# A Nanobody Against an Iron-Sulfur Cluster Assembly Accessory Protein

A methionine sits between two glycines on a β-strand of the iron-sulfur cluster assembly accessory protein from Betaproteobacteria bacterium. With a phenylalanine beyond each glycine, this stretch offers both greasy surface and backbone groups able to form hydrogen bonds. Nearby lie a second phenylalanine-rich strand and a largely polar helix face.

Target sequence: MITITQNAAERIRQSATESGMESPVLRVAAKPAADGTLEFGMGFDQERPGDTTVKLDGIVVVVAEPSREYVEGTRIDFVEMEPGDFRFIFAPAGEAGEP

Starting nanobody: QVQLVESGGGLVQAGGSLRLSCAASGATLSIQTVTWFRQAPGKEREFVAAVNRSGGSTTYLPSVKGRFTISRDNAKNTVYLQMSSLKPEDTAVYYCGGSRWLNPPPFDDEDYWGQGTQVTVSS

Computed backbone of the complex, before any changes:
């Protein structure tokens, strides 16, 4: 199950509003990299046949079949890495005692 | 359709400064991230800097951090790369790319590309 923090959800909703979207759909994708780590991406898209759809903090999130196993247990957060340097991160669930 | 046009390149002496502009037109609401890349002769294209739509998230190549600043003017649909303390190794064609992804990848998988602007730093 994907989880999303309040910080990340608010930033995603703000990005949708800035882009003029009334009913944004967030696509989350993941694939293994050559070094065995996971590469993640997320962006606005449409629902497609075969997607797994969940609603997280008011955001409709879709995951295509090939990504489904890789996004399982991932927490999406929006954090300040350095002053003025904000990034979305994808981390294993449970880092702060999350389910 | 989105078009990206770079400008502001030129010849400058080492230690000098230039400001590059990346002007976007067309259906620009789809662009979430703007990234500057550069490609020197005989080398692979490399990431330089990225900024998100709001301007609140920036990322830099370590070798340019502290010398280059990326910024965004959404009213003008334009992203700037202020380059200072330029070195001969900064010589390259600079490209801007636009992506629909909210998390900017450190690779050249952009949805839209400009045609590039030459920056030449003489010693």
């Amino acid at each position: 199950m994907i989880t999303i923090t309040q910080n990340a959800a608010e930033r995603i909703r703000q990005s949708a509003t800035e882009s003029g979207m009334e009913s944004p759909v967030l696509r989350v994708a993941a694939k293994p990299a050559a070094d065995g780590t996971l590469e993640f991406g997320m962006g606005f898209d449409q629902e497609r046949p075969g997607d797994t759809t969940v609603k997280l903090d008011g955001i409709v999130v879709v995951v295509a079949e090939p990504s489904r196993e890789y996004v399982e247990g991932t927490r999406i957060d929006f954090v300040e890495m350095e002053p003025g340097d904000f990034r979305f991160i994808f981390a294993p669930a449970g880092e702060a005692g999350e389910p | 359709q989105v078009q990206l046009v770079e400008s502001g390149g030129g010849l400058v002496q080492a230690g000098g400064s230039l400001r590059l502009s990346c002007a976007a037109s067309g259906a620009t609401l789809s662009i979430q991230t703007v990234t500057w890349f550069r490609q020197a002769p005989g080398k692979e294209r490399e990431f330089v800097a990225a900024v998100n739509r709001s301007g609140g998230s920036t990322t830099y190549l370590p070798s340019v951090k502290g010398r280059f600043t990326i910024s965004r003017d959404n009213a003008k649909n334009t992203v700037y790369l202020q380059m200072s303390s330029l070195k001969p190794e900064d010589t390259a064609v600079y490209y801007c790319g636009g992506s629909r992804w909210l998390n900017p990848p450190p690779f050249d998988d952009e949805d839209y590309w400009g045609q590039g602007t030459q920056v030449t730093v003489s010693s």

The methionine is target M42. Numbering is sequential along each chain, with no antibody scheme applied. All structures and binding effects described here are computed, and none has been measured. Edits are always in the nanobody, and each mutant is made from and compared with the working design, the best so far.

## CDR3 and the methionine strand

R100K, in CDR3, is predicted to be beneficial. The starting nanobody has no dependable placement on the target, whereas the mutant settles with K100 against target D45. Lysine keeps the positive charge on a slimmer tip, which may fit better beside this acidic loop residue, although without a starting pose the cause is uncertain. This mutant becomes the working design.

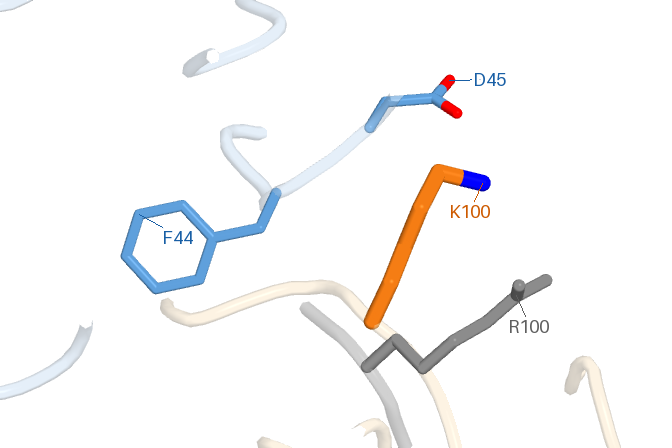
R100K beside target F44 and D45, with the old side chain in gray, the new one in orange and target residues in blue. Each close-up shows one of several predicted models, with close polar atoms joined by dashes; some don't hold up in repeat predictions, and the text doesn't count them.

L102Q is predicted to bind far worse. Nanobody L102 pairs its backbone with that of target M42 and rests its side chain among M42, F44 and F88. Glutamine could make the same backbone hydrogen bond, yet the mutant finds no reliable pose. The likely cost is placing a polar amide among hydrophobic groups that offer it little hydrogen bonding.

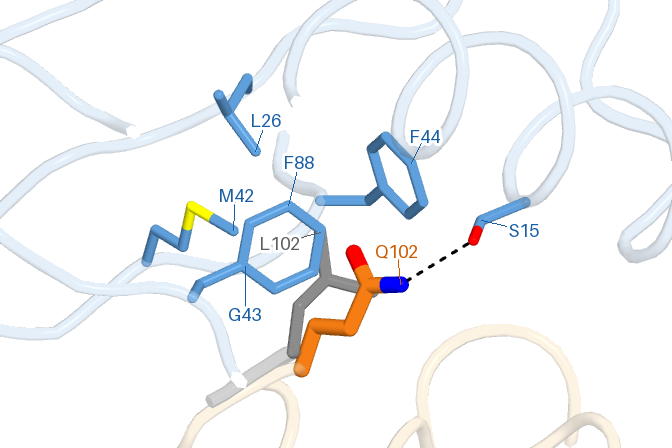
L102Q with target M42, F44 and F88.

Together, W101H and N103S are predicted to be strongly deleterious. Nanobody W101 lies across target A29, G41, M42 and G43, while N103 hydrogen-bonds to the backbone of F40 and M42 and touches F90. The mutant cannot be placed with confidence. Histidine covers less surface and serine has less reach, so either edit could be responsible.

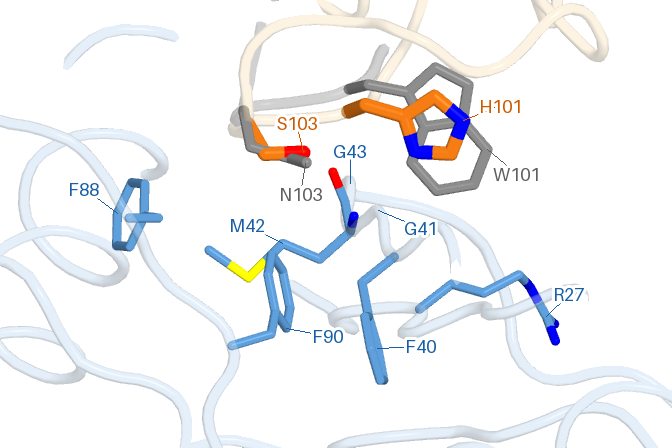
W101H and N103S with target F40, G41, M42, G43 and F90.

## CDR1 and the flanks of the strand

The mutant carrying Q32L and K100W is predicted to bind much worse. In CDR1, Q32 hydrogen-bonds to target S19 and leans on F44, linking helix and strand. Leucine cannot make that side-chain bond, and tryptophan replaces the charge beside target D45 with a bulky ring. No clear pose survives, and the two effects cannot be separated.

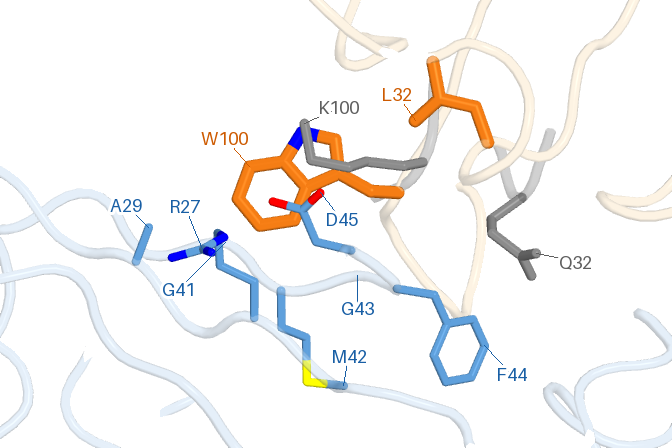
K100W and Q32L with target G43, F44 and D45.

T58K with F107H is predicted to be highly deleterious. T58, in CDR2, only grazes target D85 and R87, but F107, in CDR3, spreads over A29 to K31 and E39 to G41, and its backbone hydrogen-bonds to K31. The binding mode becomes uncertain. The broader contact makes F107H the likelier cause, though T58K is not tested alone.

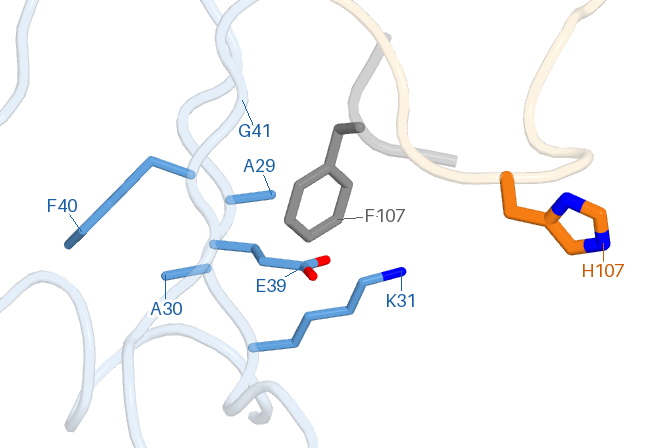
F107H laid onto the earlier design's pose, with target A29 to K31 and E39 to G41.

For Q32R alone, the prediction is far worse binding. The glutamine's contacts with target S19 and F44 give way to an undefined pose. Arginine can also donate hydrogen bonds, so polarity by itself seems insufficient here. Considered alongside the leucine mutant, this suggests that a neutral amide of moderate length suits the position.

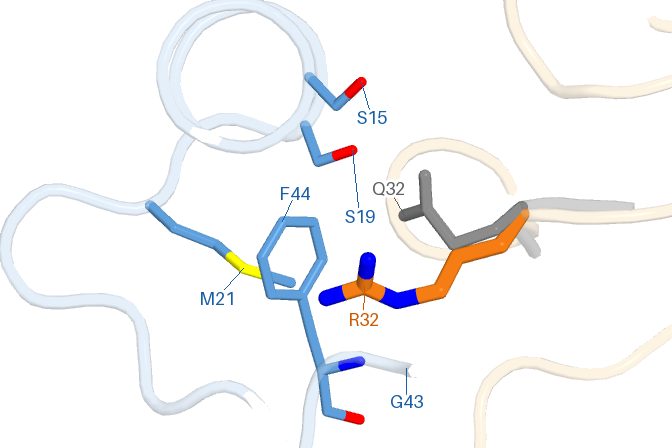
Q32R laid onto the earlier design's pose, with target S19, M21 and F44.

## The helix face and the far end of CDR3

L29M with S54G is predicted to be neutral. In CDR1, methionine rests on target S19 just as leucine does. In CDR2, the faint contact of S54 with target R11 becomes an equally faint one between glycine and E18. These peripheral positions apparently accept a similar hydrophobe and a smaller residue, respectively. The working design stays as it is.

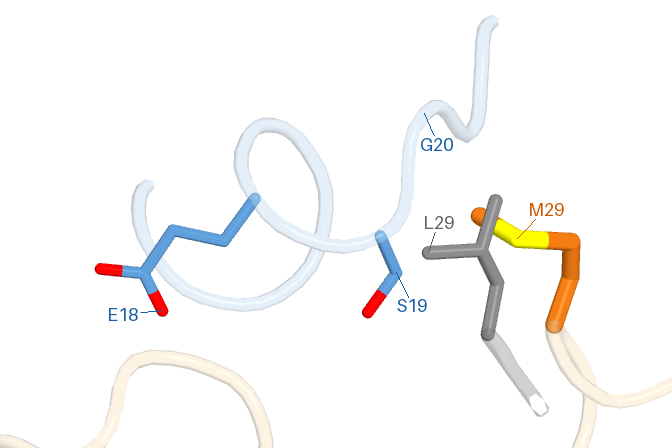
L29M with target E18, S19 and G20.

F107T is predicted to be severely deleterious. The phenyl ring covers the target around A29 and G41, and with threonine the nanobody has no settled position. In this working design, a short branched side chain probably cannot replace that coverage.

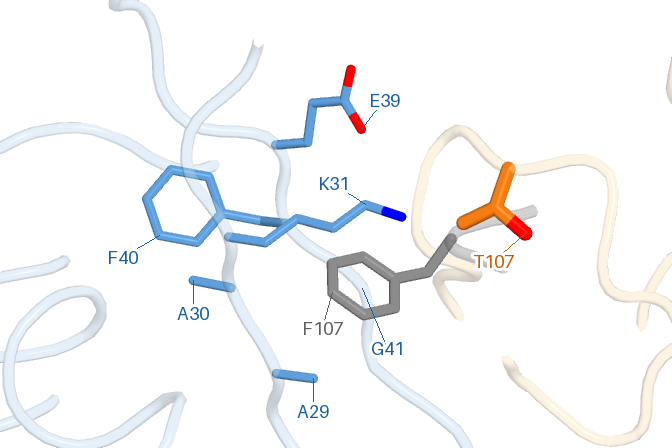
F107T laid onto the earlier design's pose, with target A29 to K31 and E39 to G41.

F107Y is predicted to bind far worse. Tyrosine keeps the ring that lies on the same two target segments and adds only a hydroxyl, yet confidence in the pose is lost. The patch may leave no room or partner for that group, but the contacts do not establish this.

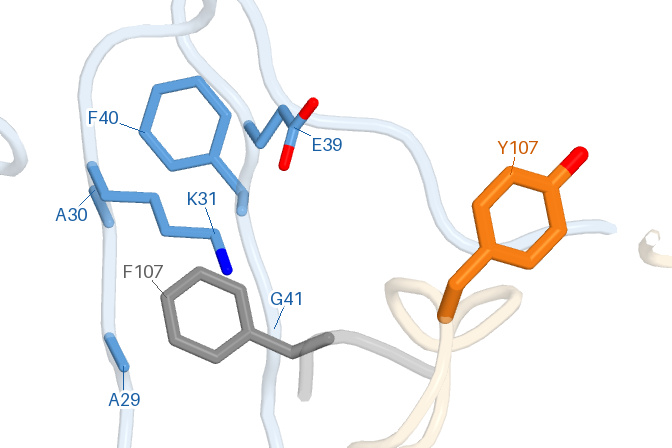
F107Y laid onto the earlier design's pose, with target A29 to K31 and E39 to G41.

The CDR2 edits R53H and G56S are predicted to be neutral as a pair. R53 only skirts target E18 and S19, whereas histidine sits more firmly against E18. Position 56 brushes target G84 with either residue. The closer contact brings no evident advantage, and neither edit is kept.

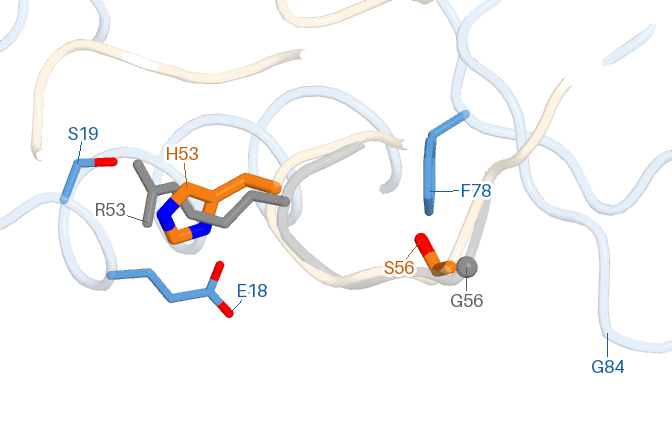
R53H and G56S with target E18, S19, F78 and G84.

## Hydrophobic surfaces beside CDR3 and CDR2

W101F is predicted to be strongly deleterious. The tryptophan lies over target A29 and G41 to G43, and phenylalanine yields no trustworthy pose. Glycines leave a strand flat and exposed, which suits a broad ring. Since the histidine mutant fares similarly, the full indole seems to matter more than aromatic character alone.

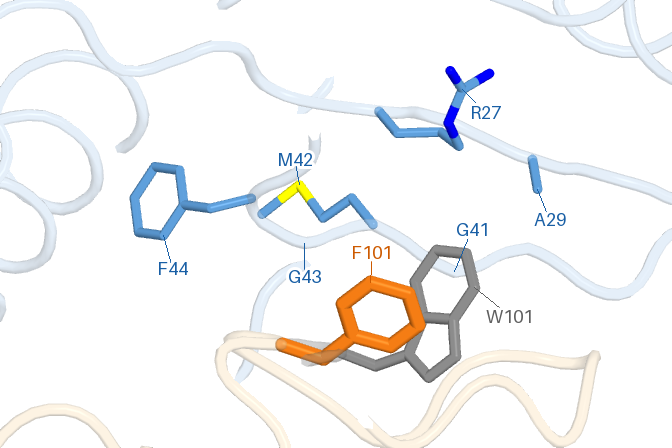
W101F with target A29, G41, M42 and G43.

G55L with D109E is predicted to bind better. Nanobody G55 makes no lasting contact, but leucine reaches target R11, F78 and F88. Position 109 has no persistent partner before or after. Elsewhere, S54 gains a hydrogen bond to target E18, and K100 comes to rest on F44. Burying leucine against aromatic rings and the arginine's aliphatic stem is the plausible source of the gain, although the edits are not separated. Both enter the working design.

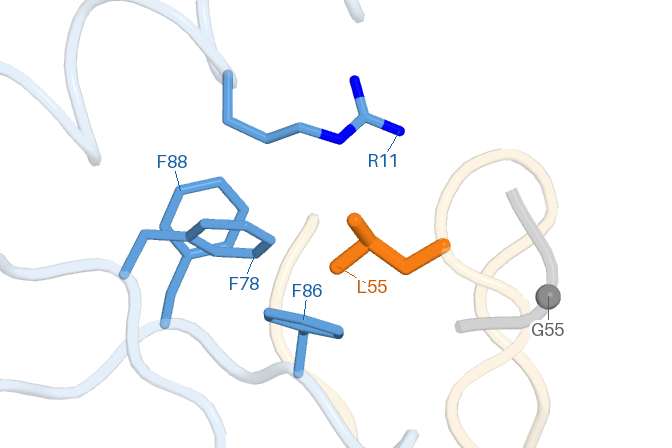
G55L with target R11, F78, F86 and F88.

## CDR2 and CDR1 along the helix

S54Y with T58D is predicted to bind worse. Position 54 trades its hydrogen bond to target E18 for packing on M21 and F44, and position 58 trades a backbone hydrogen bond with R87 for a salt bridge to it. The nanobody shifts, and Q32 now bonds to the backbone of target F44. Meanwhile L29 and Q32 let go of target S19, and L55 leaves R11. The attractive new contacts seem not to repay the weakened hold on the helix.

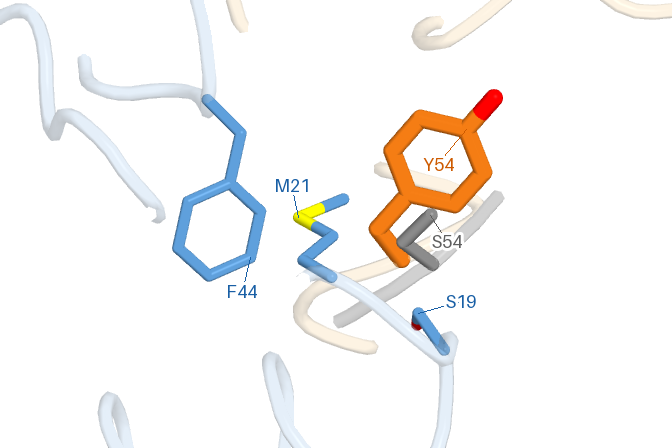
S54Y, with the old binder laid onto the new pose, beside target S19, M21 and F44.

L29M with S54L is predicted to be highly deleterious. In the working design, L29 touches target S19 and hydrogen-bonds to it through its backbone, while S54 bonds to E18. The mutant has no convincing placement. Because L29M is tolerated alongside S54G in the earlier design, suspicion falls on leucine at 54, which lacks the hydroxyl and may crowd the helix.

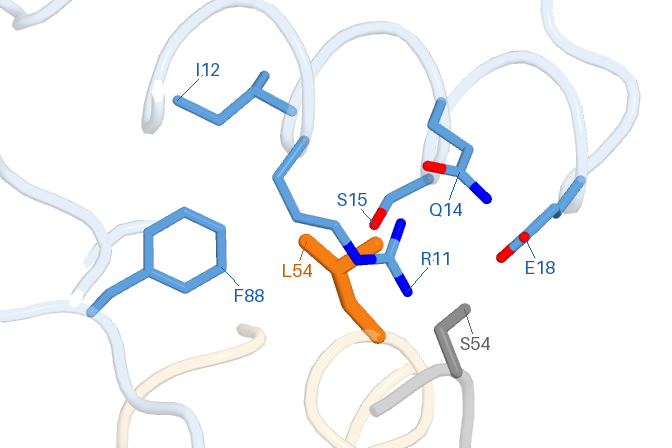
S54L laid onto the earlier design's pose, with target R11, Q14, S15 and E18.

Combining L29S and N103Y gives a mutant predicted to bind much worse. Serine reduces the surface presented to target S19. Tyrosine puts a large ring where the N103 amide bonds to the backbone of target F40 and M42, next to F90. The pose becomes unreliable, and either change could account for it.

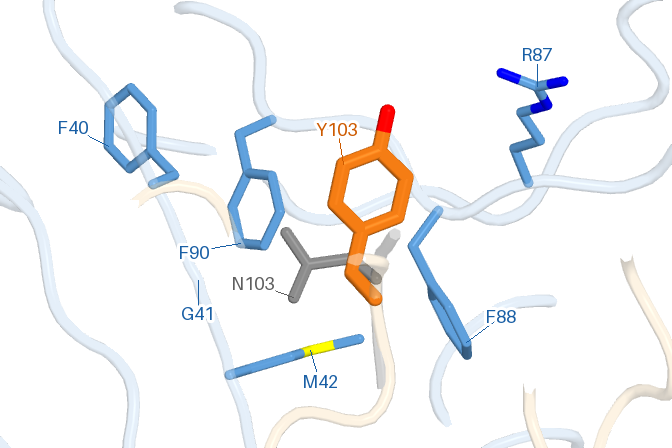
N103Y with target F40, M42, F88 and F90.

L29S with D108Q is predicted to be severely deleterious. Nanobody D108 makes only a glancing contact with target K31, while L29 sits against S19, and the mutant has no well-defined pose. The recurrence of L29S suggests that position 29 needs hydrophobic bulk, but losing a negative charge near K31 could also contribute.

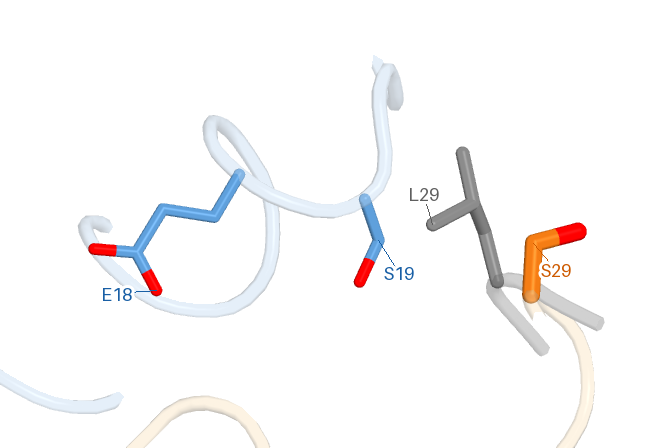
L29S with target E18 and S19.

## The CDR3 rim and the helix contacts

F107E with E110I is predicted to be beneficial. Glutamate gives up the phenylalanine's packing on target A29 to K31 and E39 to G41 without finding a steady partner, and position 110 has none with either residue. Elsewhere, nanobody S54 now packs on target S15, L55 reaches Q14, and S57 hydrogen-bonds to the backbone of F86. The S54 bond to E18, the T58 bond to R87 and the K100 contact with F44 disappear.

These contacts do not readily explain the gain, and neither edit can be credited alone. The earlier replacements of F107 all lack L55, so its added grip may make the ring dispensable, though this is untested. The mutant becomes the working design.

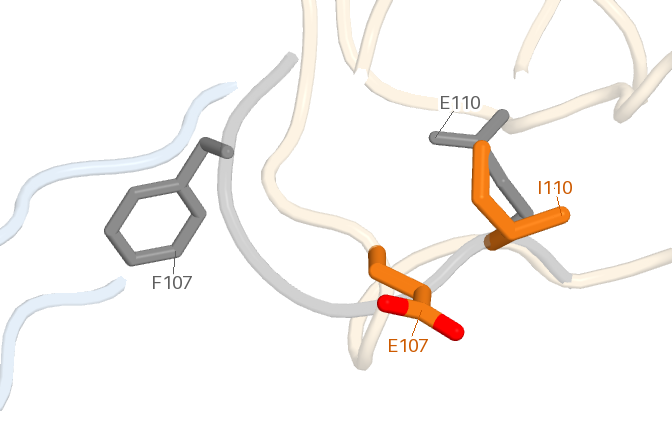
F107E and E110I, with the old binder laid onto the new pose and no target residue near enough to draw.

L29T with S54M is predicted to bind far worse. L29 rests on target S19, and S54 fits against S15 and E18, but the mutant cannot be positioned reliably. A smaller residue at 29 and a larger one at 54 both echo earlier unfavorable mutants, without showing which matters more.

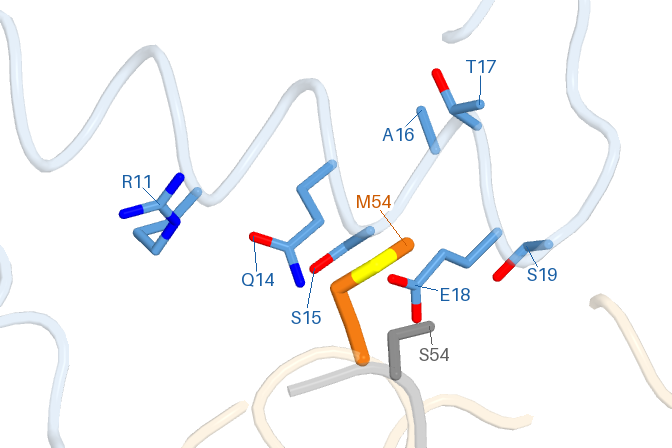
S54M laid onto the earlier design's pose, with target S15, E18 and S19.

## The assembled interface

The best design carries G55L, R100K, F107E, D109E and E110I. It is predicted to bind far better than the start, with moderate confidence in the interface.

Final nanobody: QVQLVESGGGLVQAGGSLRLSCAASGATLSIQTVTWFRQAPGKEREFVAAVNRSLGSTTYLPSVKGRFTISRDNAKNTVYLQMSSLKPEDTAVYYCGGSKWLNPPPEDEIDYWGQGTQVTVSS

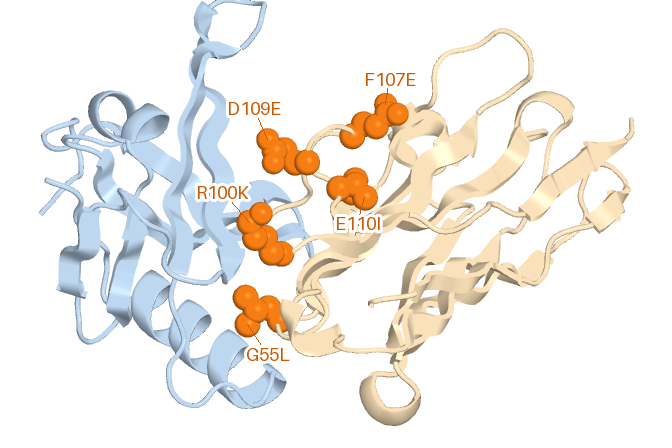
The whole final complex, with the target in pale blue, the nanobody in pale orange and side chains that differ from the start as orange spheres.

The predictions favor a hydrophobic CDR3 core on the target's methionine strand. Nanobody W101 lays a broad ring over target G41 to G43, and L102 pairs with the M42 backbone while packing on M42 and F88. The N103 amide, which bonds to the backbone of target F88 in the final model, joins P104 against R87.

Around this core, they favor leucine at nanobody position 55 against target R11, Q14, F78 and F88, and a small residue at 54 beside the helix. Target S19 appears to want glutamine at 32 and a sizeable hydrophobe at 29. Along the rim, nanobody S57, T58 and T59 hydrogen-bond to target F86, G84 and D85, respectively, while framework K65 and CDR3 E109 form salt bridges with target E82 and K31. Lysine is preferred to arginine at 100, although it ends up near the like charge of target R48.

The predictions disfavor a smaller ring at 101, a polar side chain at 102 and arginine at 32. Less certainly, since the edits come in pairs, they disfavor bulk at 54, small polar residues at 29 and replacing N103. Position 107 appears to depend on its surroundings, so any edit there is best judged with the rest of the interface in place.